Scientist: The target is a nitroreductase from Mycobacteriaceae, with this sequence: MNERLIDEFRSNSGKVASFGDGEADLLVLHSTGAKSGLERESLLIHQDLGGSWAIFASNGGAPTHPSWFHNVVANPSVEIEVGGLRYRAVARVAGDAERQRIWDTQRAIMPMIDDFAARSDRTIPVVVLQPVG

The starting minibinder is: MDRELVDRLIRRLREVFEEAGADEEEFEELRREVEEAPDADSAMDRVRNAFLKLSKRVPGELMDIFMAAVYPFFRKLREAERRQ

Predicted starting complex, target first:
Amino acid sequence: MNERLIDEFRSNSGKVASFGDGEADLLVLHSTGAKSGLERESLLIHQDLGGSWAIFASNGGAPTHPSWFHNVVANPSVEIEVGGLRYRAVARVAGDAERQRIWDTQRAIMPMIDDFAARSDRTIPVVVLQPVG
Amino acid sequence: MDRELVDRLIRRLREVFEEAGADEEEFEELRREVEEAPDADSAMDRVRNAFLKLSKRVPGELMDIFMAAVYPFFRKLREAERRQ
Repeated sequence: MNERLIDEFRSNSGKVASFGDGEADLLVLHSTGAKSGLERESLLIHQDLGGSWAIFASNGGAPTHPSWFHNVVANPSVEIEVGGLRYRAVARVAGDAERQRIWDTQRAIMPMIDDFAARSDRTIPVVVLQPVG
Repeated sequence: MDRELVDRLIRRLREVFEEAGADEEEFEELRREVEEAPDADSAMDRVRNAFLKLSKRVPGELMDIFMAAVYPFFRKLREAERRQ
């Protein structure tokens, strides 16, 4: 689905030149398929937290969590590509207060995330990616 | 609104609608609404409404990427308005 965009992301030092005029906040998440065990790549919107990154299991407002969310819950040791660099990271699901703070910041950037949240009864998880040495 | 930024936004919206499988009439309706918008916030509302309709028939992960492709243009348009 987004393999072409991932290739462009890597070619442009972490920017997608054909999307967002190169200004979109994107990262590539490398996770392990929870059922298959195979490596999976996901191109995701992120929020920079100053030393870590938040990603959103919005799935466009669909009623189920995206596959990558299940993958990182099952196998939280991940790798990411952001800003032209690769990091090993540990994924964790944000608690309610932290989630709300991150969500409020993202709402100011992309108000449509509230429209996605309103489409179903699930609470859209926020995952924090903490880099590790 | 900054005409060059609006023209680039419209070109990006055409790409999004093509990727979504929307027909030319759907795109042209949104293009007119964006062209008529008096400011960036109004243009954003019109795009948001169109994206909500698209979201019913495209995969959710693709909709997230469409948002990323388009929302930076509104930040730029707002900045240009403040400088005027």

Colleague: All structures and binding outcomes here are computed predictions, not measurements.

Scientist: Do F66K and A69G in the binder bring about stronger binding than that of the parent, our best design so far?

Colleague: No, predicted binding matches the parent's. Position 66, on the binder's fourth helix, has no steady target contact as either residue. Glycine at 69 gives up the methyl that rests against target F19, but keeps the backbone hydrogen bond to target G20, which needs no side chain.

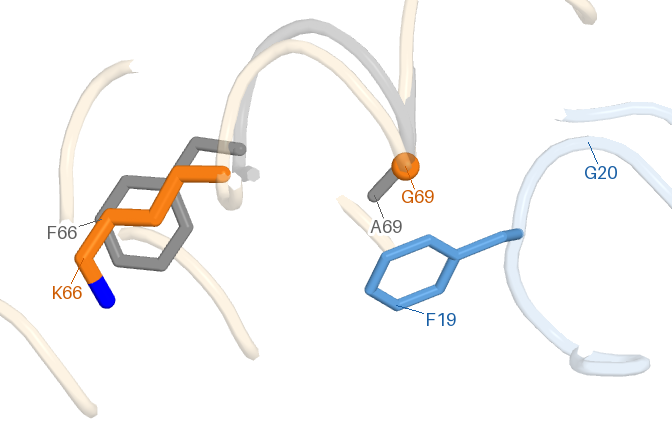
A69G and F66K near target F19 and G20, with old side chains gray, new ones orange and target residues blue. Throughout, dashed lines are the polar contacts of just the one model drawn; a bond that most other predictions lack is treated as absent in the text.

Scientist: Would the E61F and A69T variant hurt the binder's grip?

Colleague: No, binding is expected to hold steady. Position 61 trades a backbone hydrogen bond to target N59 for contact with target N2. Threonine at 69 preserves alanine's contacts with target F19 and G20, so that spot seems to tolerate several small residues.

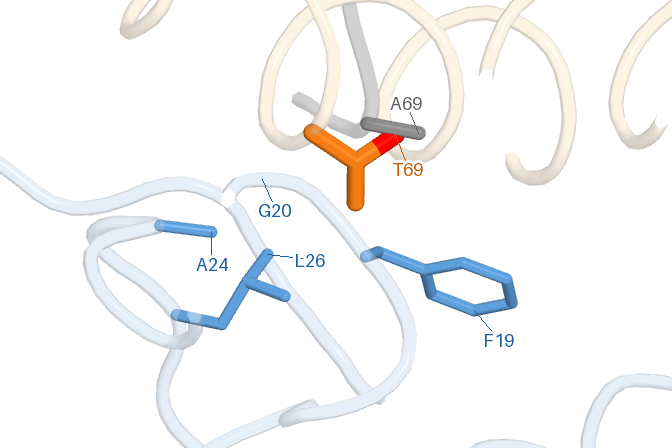
A69T with target F19, G20, A24 and L26.

Scientist: Does the E15V and M44L variant bind less or more avidly than the parent?

Colleague: About equally avidly, by prediction. Binder E15, on the first helix, only grazes target S18, and valine makes no lasting contact. On the third helix, leucine loses methionine's contact with target P111. Both positions look peripheral.

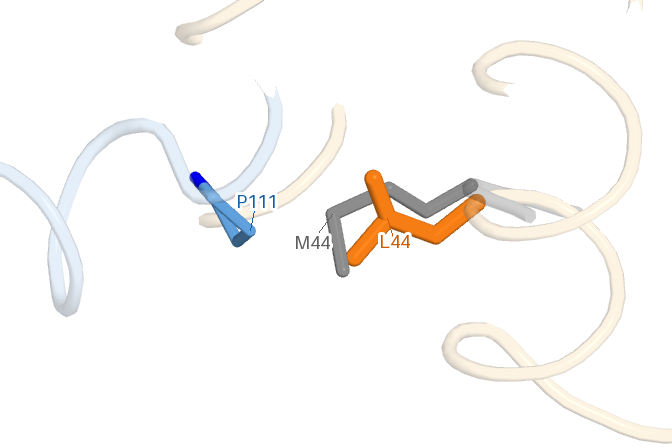
M44L with target P111.

Scientist: Evaluate how Y71R and F73R affect the binder.

Colleague: The variant is predicted to underperform the parent by a wide margin. Binder Y71 lies against target M110 and P111, while arginine there meets I109 and M110. Position 73 exchanges packing on target G20 and D21 for a salt bridge to D21, but binder R8 loses its own bridge to that aspartate. Burying a charge beside nonpolar residues could be costly, as could crowding arginines around D21, though neither edit is isolated.

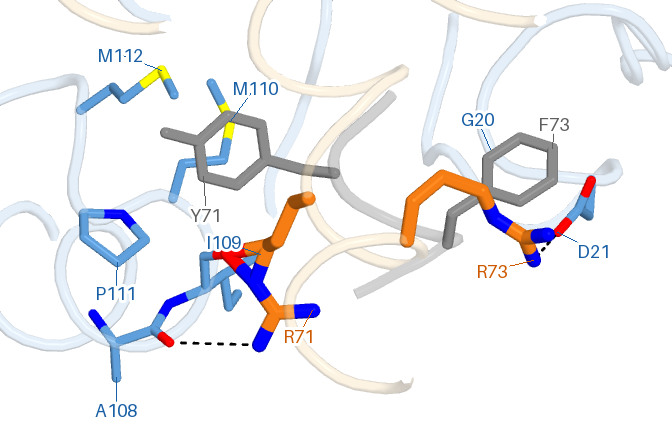
Y71R and F73R with target G20, D21, I109, M110 and P111.

Scientist: Is binding better after E61S and D64M, or not?

Colleague: Not better; it is modelled as unchanged. Binder D64 hydrogen-bonds to target S58 and the backbone of N59 and G60, whereas methionine merely leans on target G60. Serine at 61 also drops the bond to target N59. Losing these bonds costs surprisingly little, perhaps because polar groups must shed water to form them.

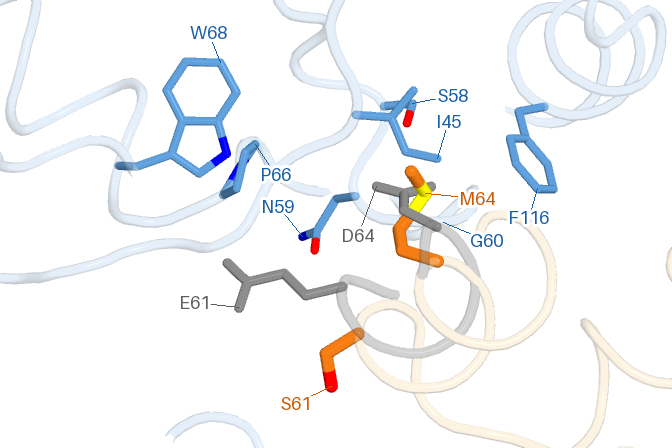
D64M and E61S with target S58, N59 and G60.

Scientist: Do M44I and P72E give stronger binding than the parent's?

Colleague: No, predicted binding weakens. Isoleucine loses the contact with target P111, but so does leucine in a variant that holds steady. That casts suspicion on position 72, where proline nestles against target G20, E23 and A24. Glutamate loses the A24 contact and brings a negative charge close to target E23, so repulsion is a plausible cause.

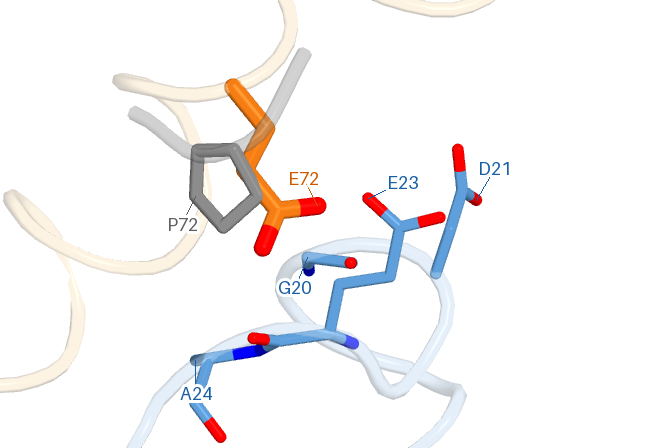
P72E with target G20, D21, E23 and A24.

Scientist: Would the D64E and F73W variant hurt the grip?

Colleague: Yes, it is expected to weaken binding. Glutamate keeps aspartate's hydrogen bonds to the target's S58 loop and adds packing on target S58, G60 and F116. Tryptophan at 73 still touches target D21 but no longer G20. Either larger side chain might fit awkwardly, but the contacts don't really explain the decline.

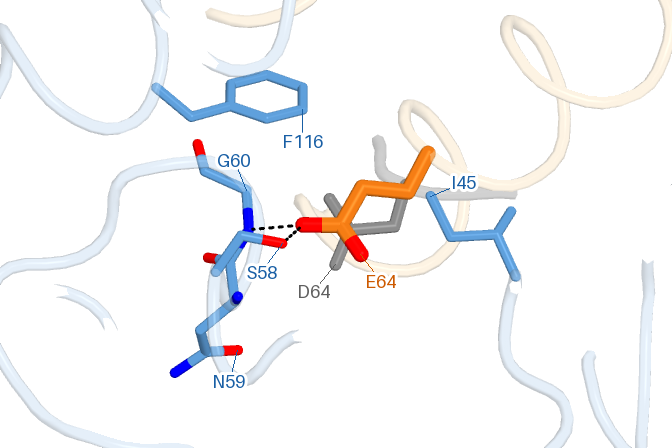
D64E with target S58, N59, G60 and F116.

Scientist: Does the A68E and R75H variant bind less or more avidly?

Colleague: Less avidly, in the prediction. Binder A68 touches target I45, and glutamate reaches M110 too, placing a charge against greasy side chains. Histidine at 75 forfeits arginine's salt bridge to target E23. Either could hurt, and binder L52 also loses contact with target M112 and D115.

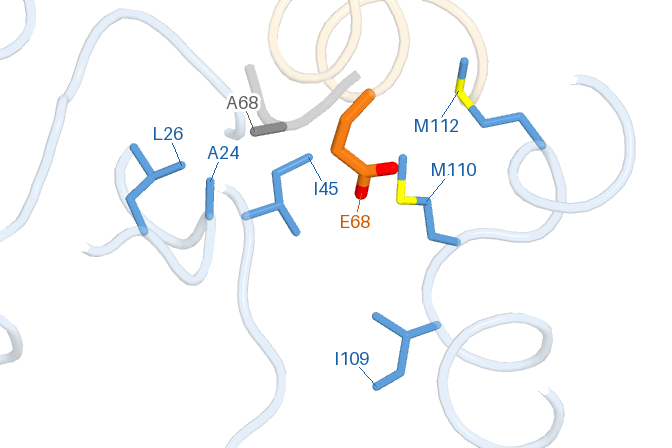
A68E with target A24, L26, I45 and M110.

Scientist: How does Y71L compare with the parent?

Colleague: It probably matches it, as modelled. Leucine stays on target M110 while giving up tyrosine's contact with P111. As this edit comes alone, it suggests that position 71 needs neither a ring nor a hydroxyl, and that a smaller nonpolar side chain serves.

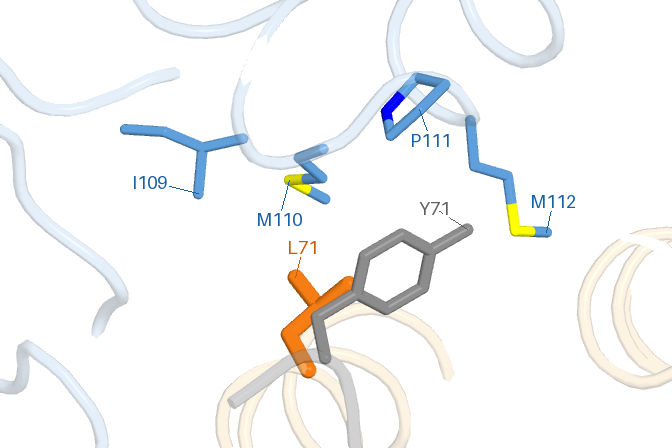
Y71L with target I109, M110, P111 and M112.

Scientist: Is binding better after F51M and Y71F, or not?

Colleague: Not better; predicted binding is about level. Methionine at 51 covers target M112 as phenylalanine does. Phenylalanine at 71 keeps target M110 and trades P111 for M112. This methionine-rich patch seems to accept different hydrophobic shapes, perhaps because methionine is flexible.

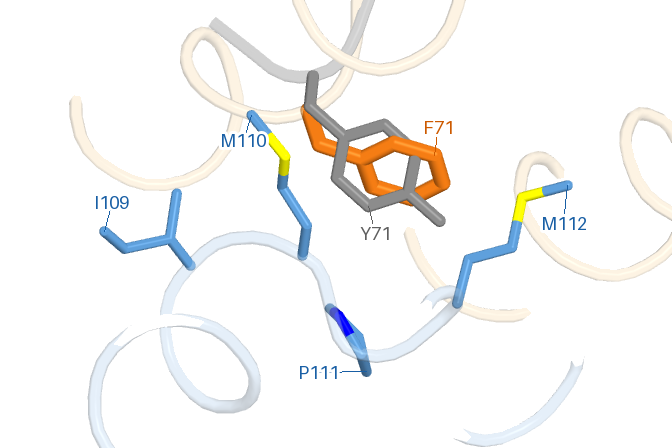
Y71F with target M110, P111 and M112.

Scientist: Does P72N strengthen binding?

Colleague: No, computed binding stays near the parent's. Asparagine loses proline's contacts with target G20 and A24, but still lies against target E23 and hydrogen-bonds to its backbone. Proline is therefore replaceable, and a neutral amide may suit this acidic loop better than glutamate does. The starting design remains the parent.

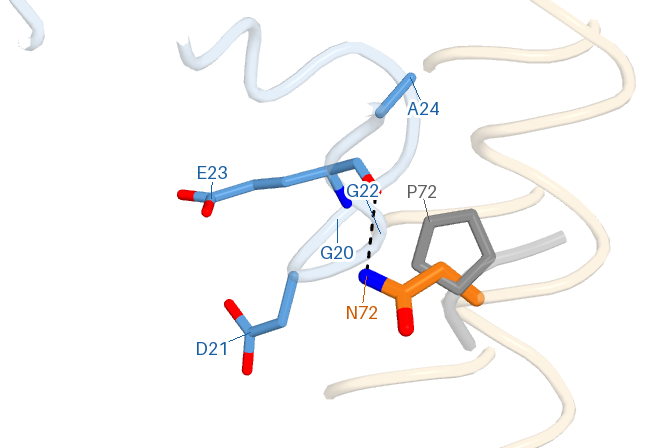
P72N with target G20, E23 and A24.

Scientist: Would the M67A and F73V variant hurt the grip?

Colleague: No, it is predicted to improve it. Alanine at 67 keeps methionine's contacts with target M110 and F116, losing M112. Valine at 73 withdraws from target G20 and D21. Binder R12 now engages both, hydrogen-bonding to the G20 backbone and taking over the D21 salt bridge from binder R8. Less bulk may let the surfaces settle together, though the credit can't be divided. Both edits carry forward into the new parent.

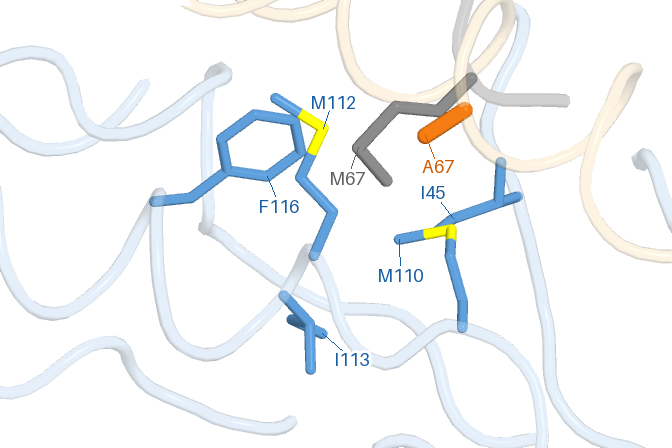
M67A with target M110, M112 and F116.

Scientist: Does the A68H variant bind less or more avidly than this parent?

Colleague: More avidly, according to the prediction. In this parent, binder A68 only brushes target A24, I45 and M110. Histidine sits firmly against all three and reaches target D25. Its ring apparently fills a hollow with both nonpolar and acidic walls, without glutamate's negative charge. This gain belongs to a single edit, and the variant becomes the parent.

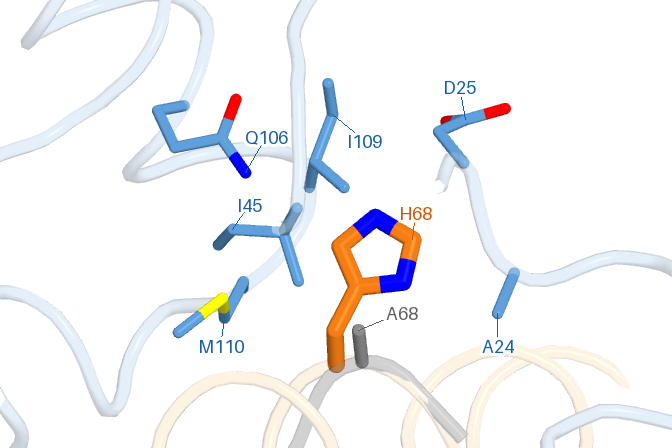
A68H with target A24, D25, I45 and M110.

Scientist: Evaluate R48N and A67W against the parent.

Colleague: The pair is predicted to underperform it. Binder R48 lies along target M112 and forms a salt bridge with D115, while the shorter asparagine loses the bridge and hardly reaches the target. Tryptophan at 67 adds target M110 to alanine's contacts with M112 and F116, yet binder F51 and L52 both come off M112. The ring may wedge the third helix away, or the lost bridge may be responsible.

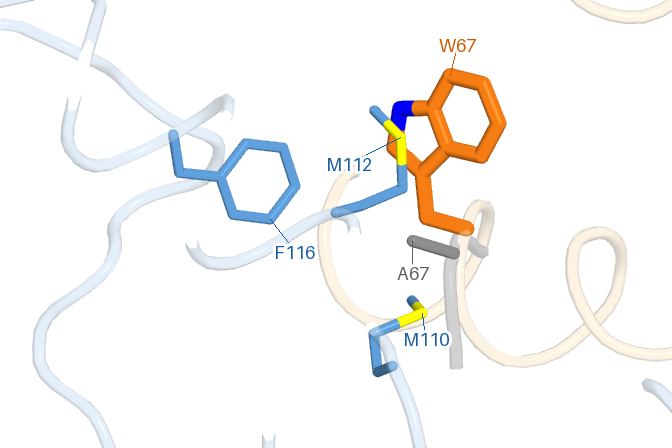
A67W with target M110, M112 and F116.

Scientist: Is binding better after S55V and E61Q, or not?

Colleague: Better, yes, as computed. Valine at 55 replaces a hydrogen bond to target R119 with packing, which arginine's long carbon stem can support. Glutamine at 61 keeps the parent's contact with target L44 and backbone bond to N59, shedding a negative charge and a hydrogen bond to target W68. Binder L52 also gains target F116. Better nonpolar packing may explain the gain, but neither edit is tested alone. Both join the parent.

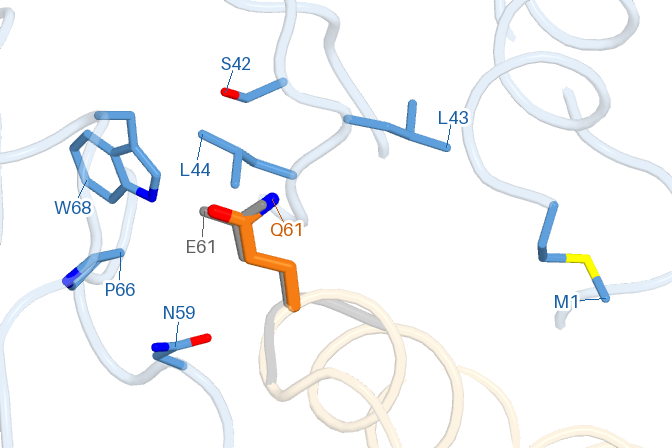
E61Q with target L44, N59 and W68.

Scientist: Do D39N and P72S bring about stronger binding?

Colleague: No, modelled binding weakens. Position 39 is in a binder loop, with no steady target contact before or after. Serine at 72 loses proline's contact with target E23, which asparagine retains in its neutral variant. Serine may be too small there, although an indirect effect of D39N remains possible.

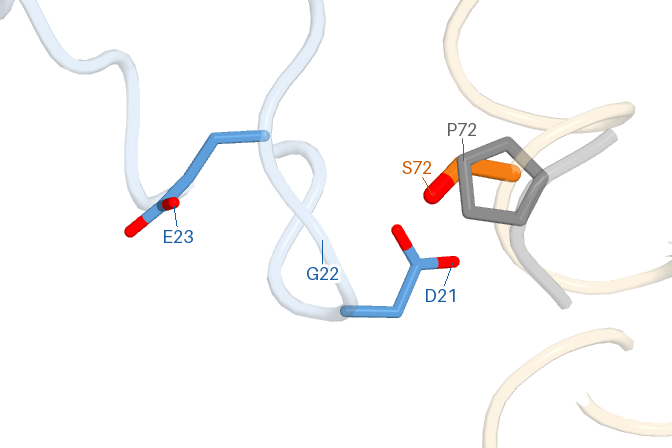
P72S with target D21, G22 and E23.

Scientist: Would the E19F and M44V variant hurt the grip?

Colleague: Yes, weaker binding is expected. Binder E19 touches target M1, and phenylalanine extends that to target R4, L5 and F19. Valine at 44 loses only a glancing contact with target M112. However, binder R8 loses its salt bridge to target D21, and binder R12 its hydrogen bond to the target S18 backbone. The new ring may shift the first helix at their expense, though M44V can't be ruled out.

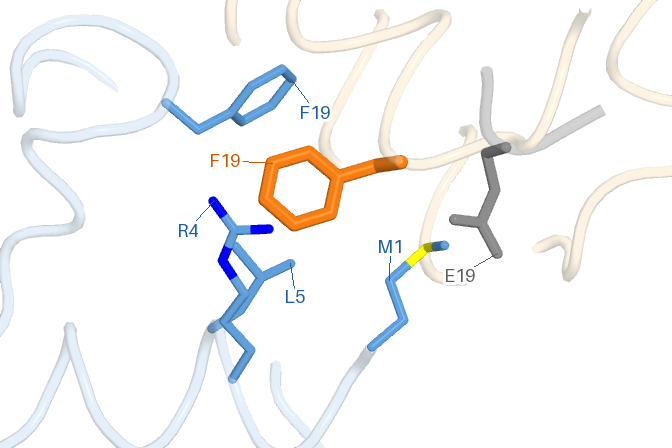
E19F with target M1, R4, L5 and F19.

Scientist: Which design comes out best overall?

Colleague: The one carrying S55V, E61Q, M67A, A68H and F73V. It is predicted to bind far better than the start, with a confidently modelled interface. Its sequence is: MDRELVDRLIRRLREVFEEAGADEEEFEELRREVEEAPDADSAMDRVRNAFLKLVKRVPGQLMDIFAHAVYPVFRKLREAERRQ

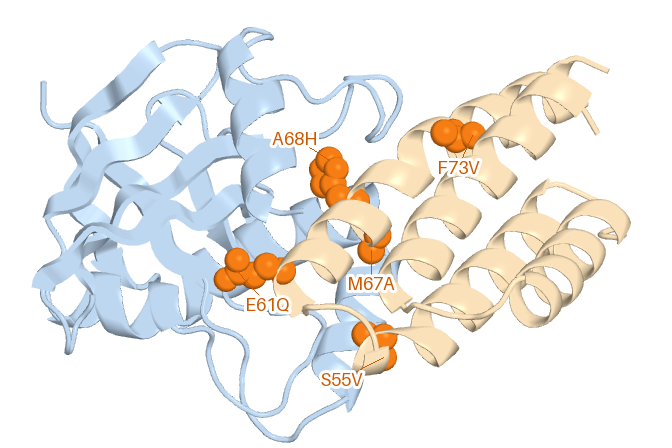
The final complex, with the target pale blue, the binder pale orange and side chains that differ from the start as orange spheres.

Scientist: So what does this target want from a binder?

Colleague: The predictions favor a largely nonpolar face on the third and fourth helices. Binder I65 sits on target F19, L26, L43 and I45, while binder F51, L52, A67 and Y71 cover the patch around target M110, M112 and F116. Several hydrophobic residues serve at 51 and 71. The clearest single gain is histidine at 68, between target D25, I45 and M110. Alanine at 67 with valine at 73 is favored, as is valine at 55 with glutamine at 61, each supported only as a pair.

Around that core, the best design sets binder R8 and R12 against target D21, binder K76 against target E23, and binder R48 against target D115. Position 72 seems to want a neutral residue that still reaches target E23. Binder D64 hydrogen-bonds to the target's S58 loop, but appears replaceable.

The predictions disfavor variants with glutamate at 68 or 72, tryptophan at 67 or 73, phenylalanine at 19, and above all arginines at both 71 and 73. Those all come from paired edits, so individual blame is uncertain, but extra contacts or a new salt bridge are no guarantee of better predicted binding.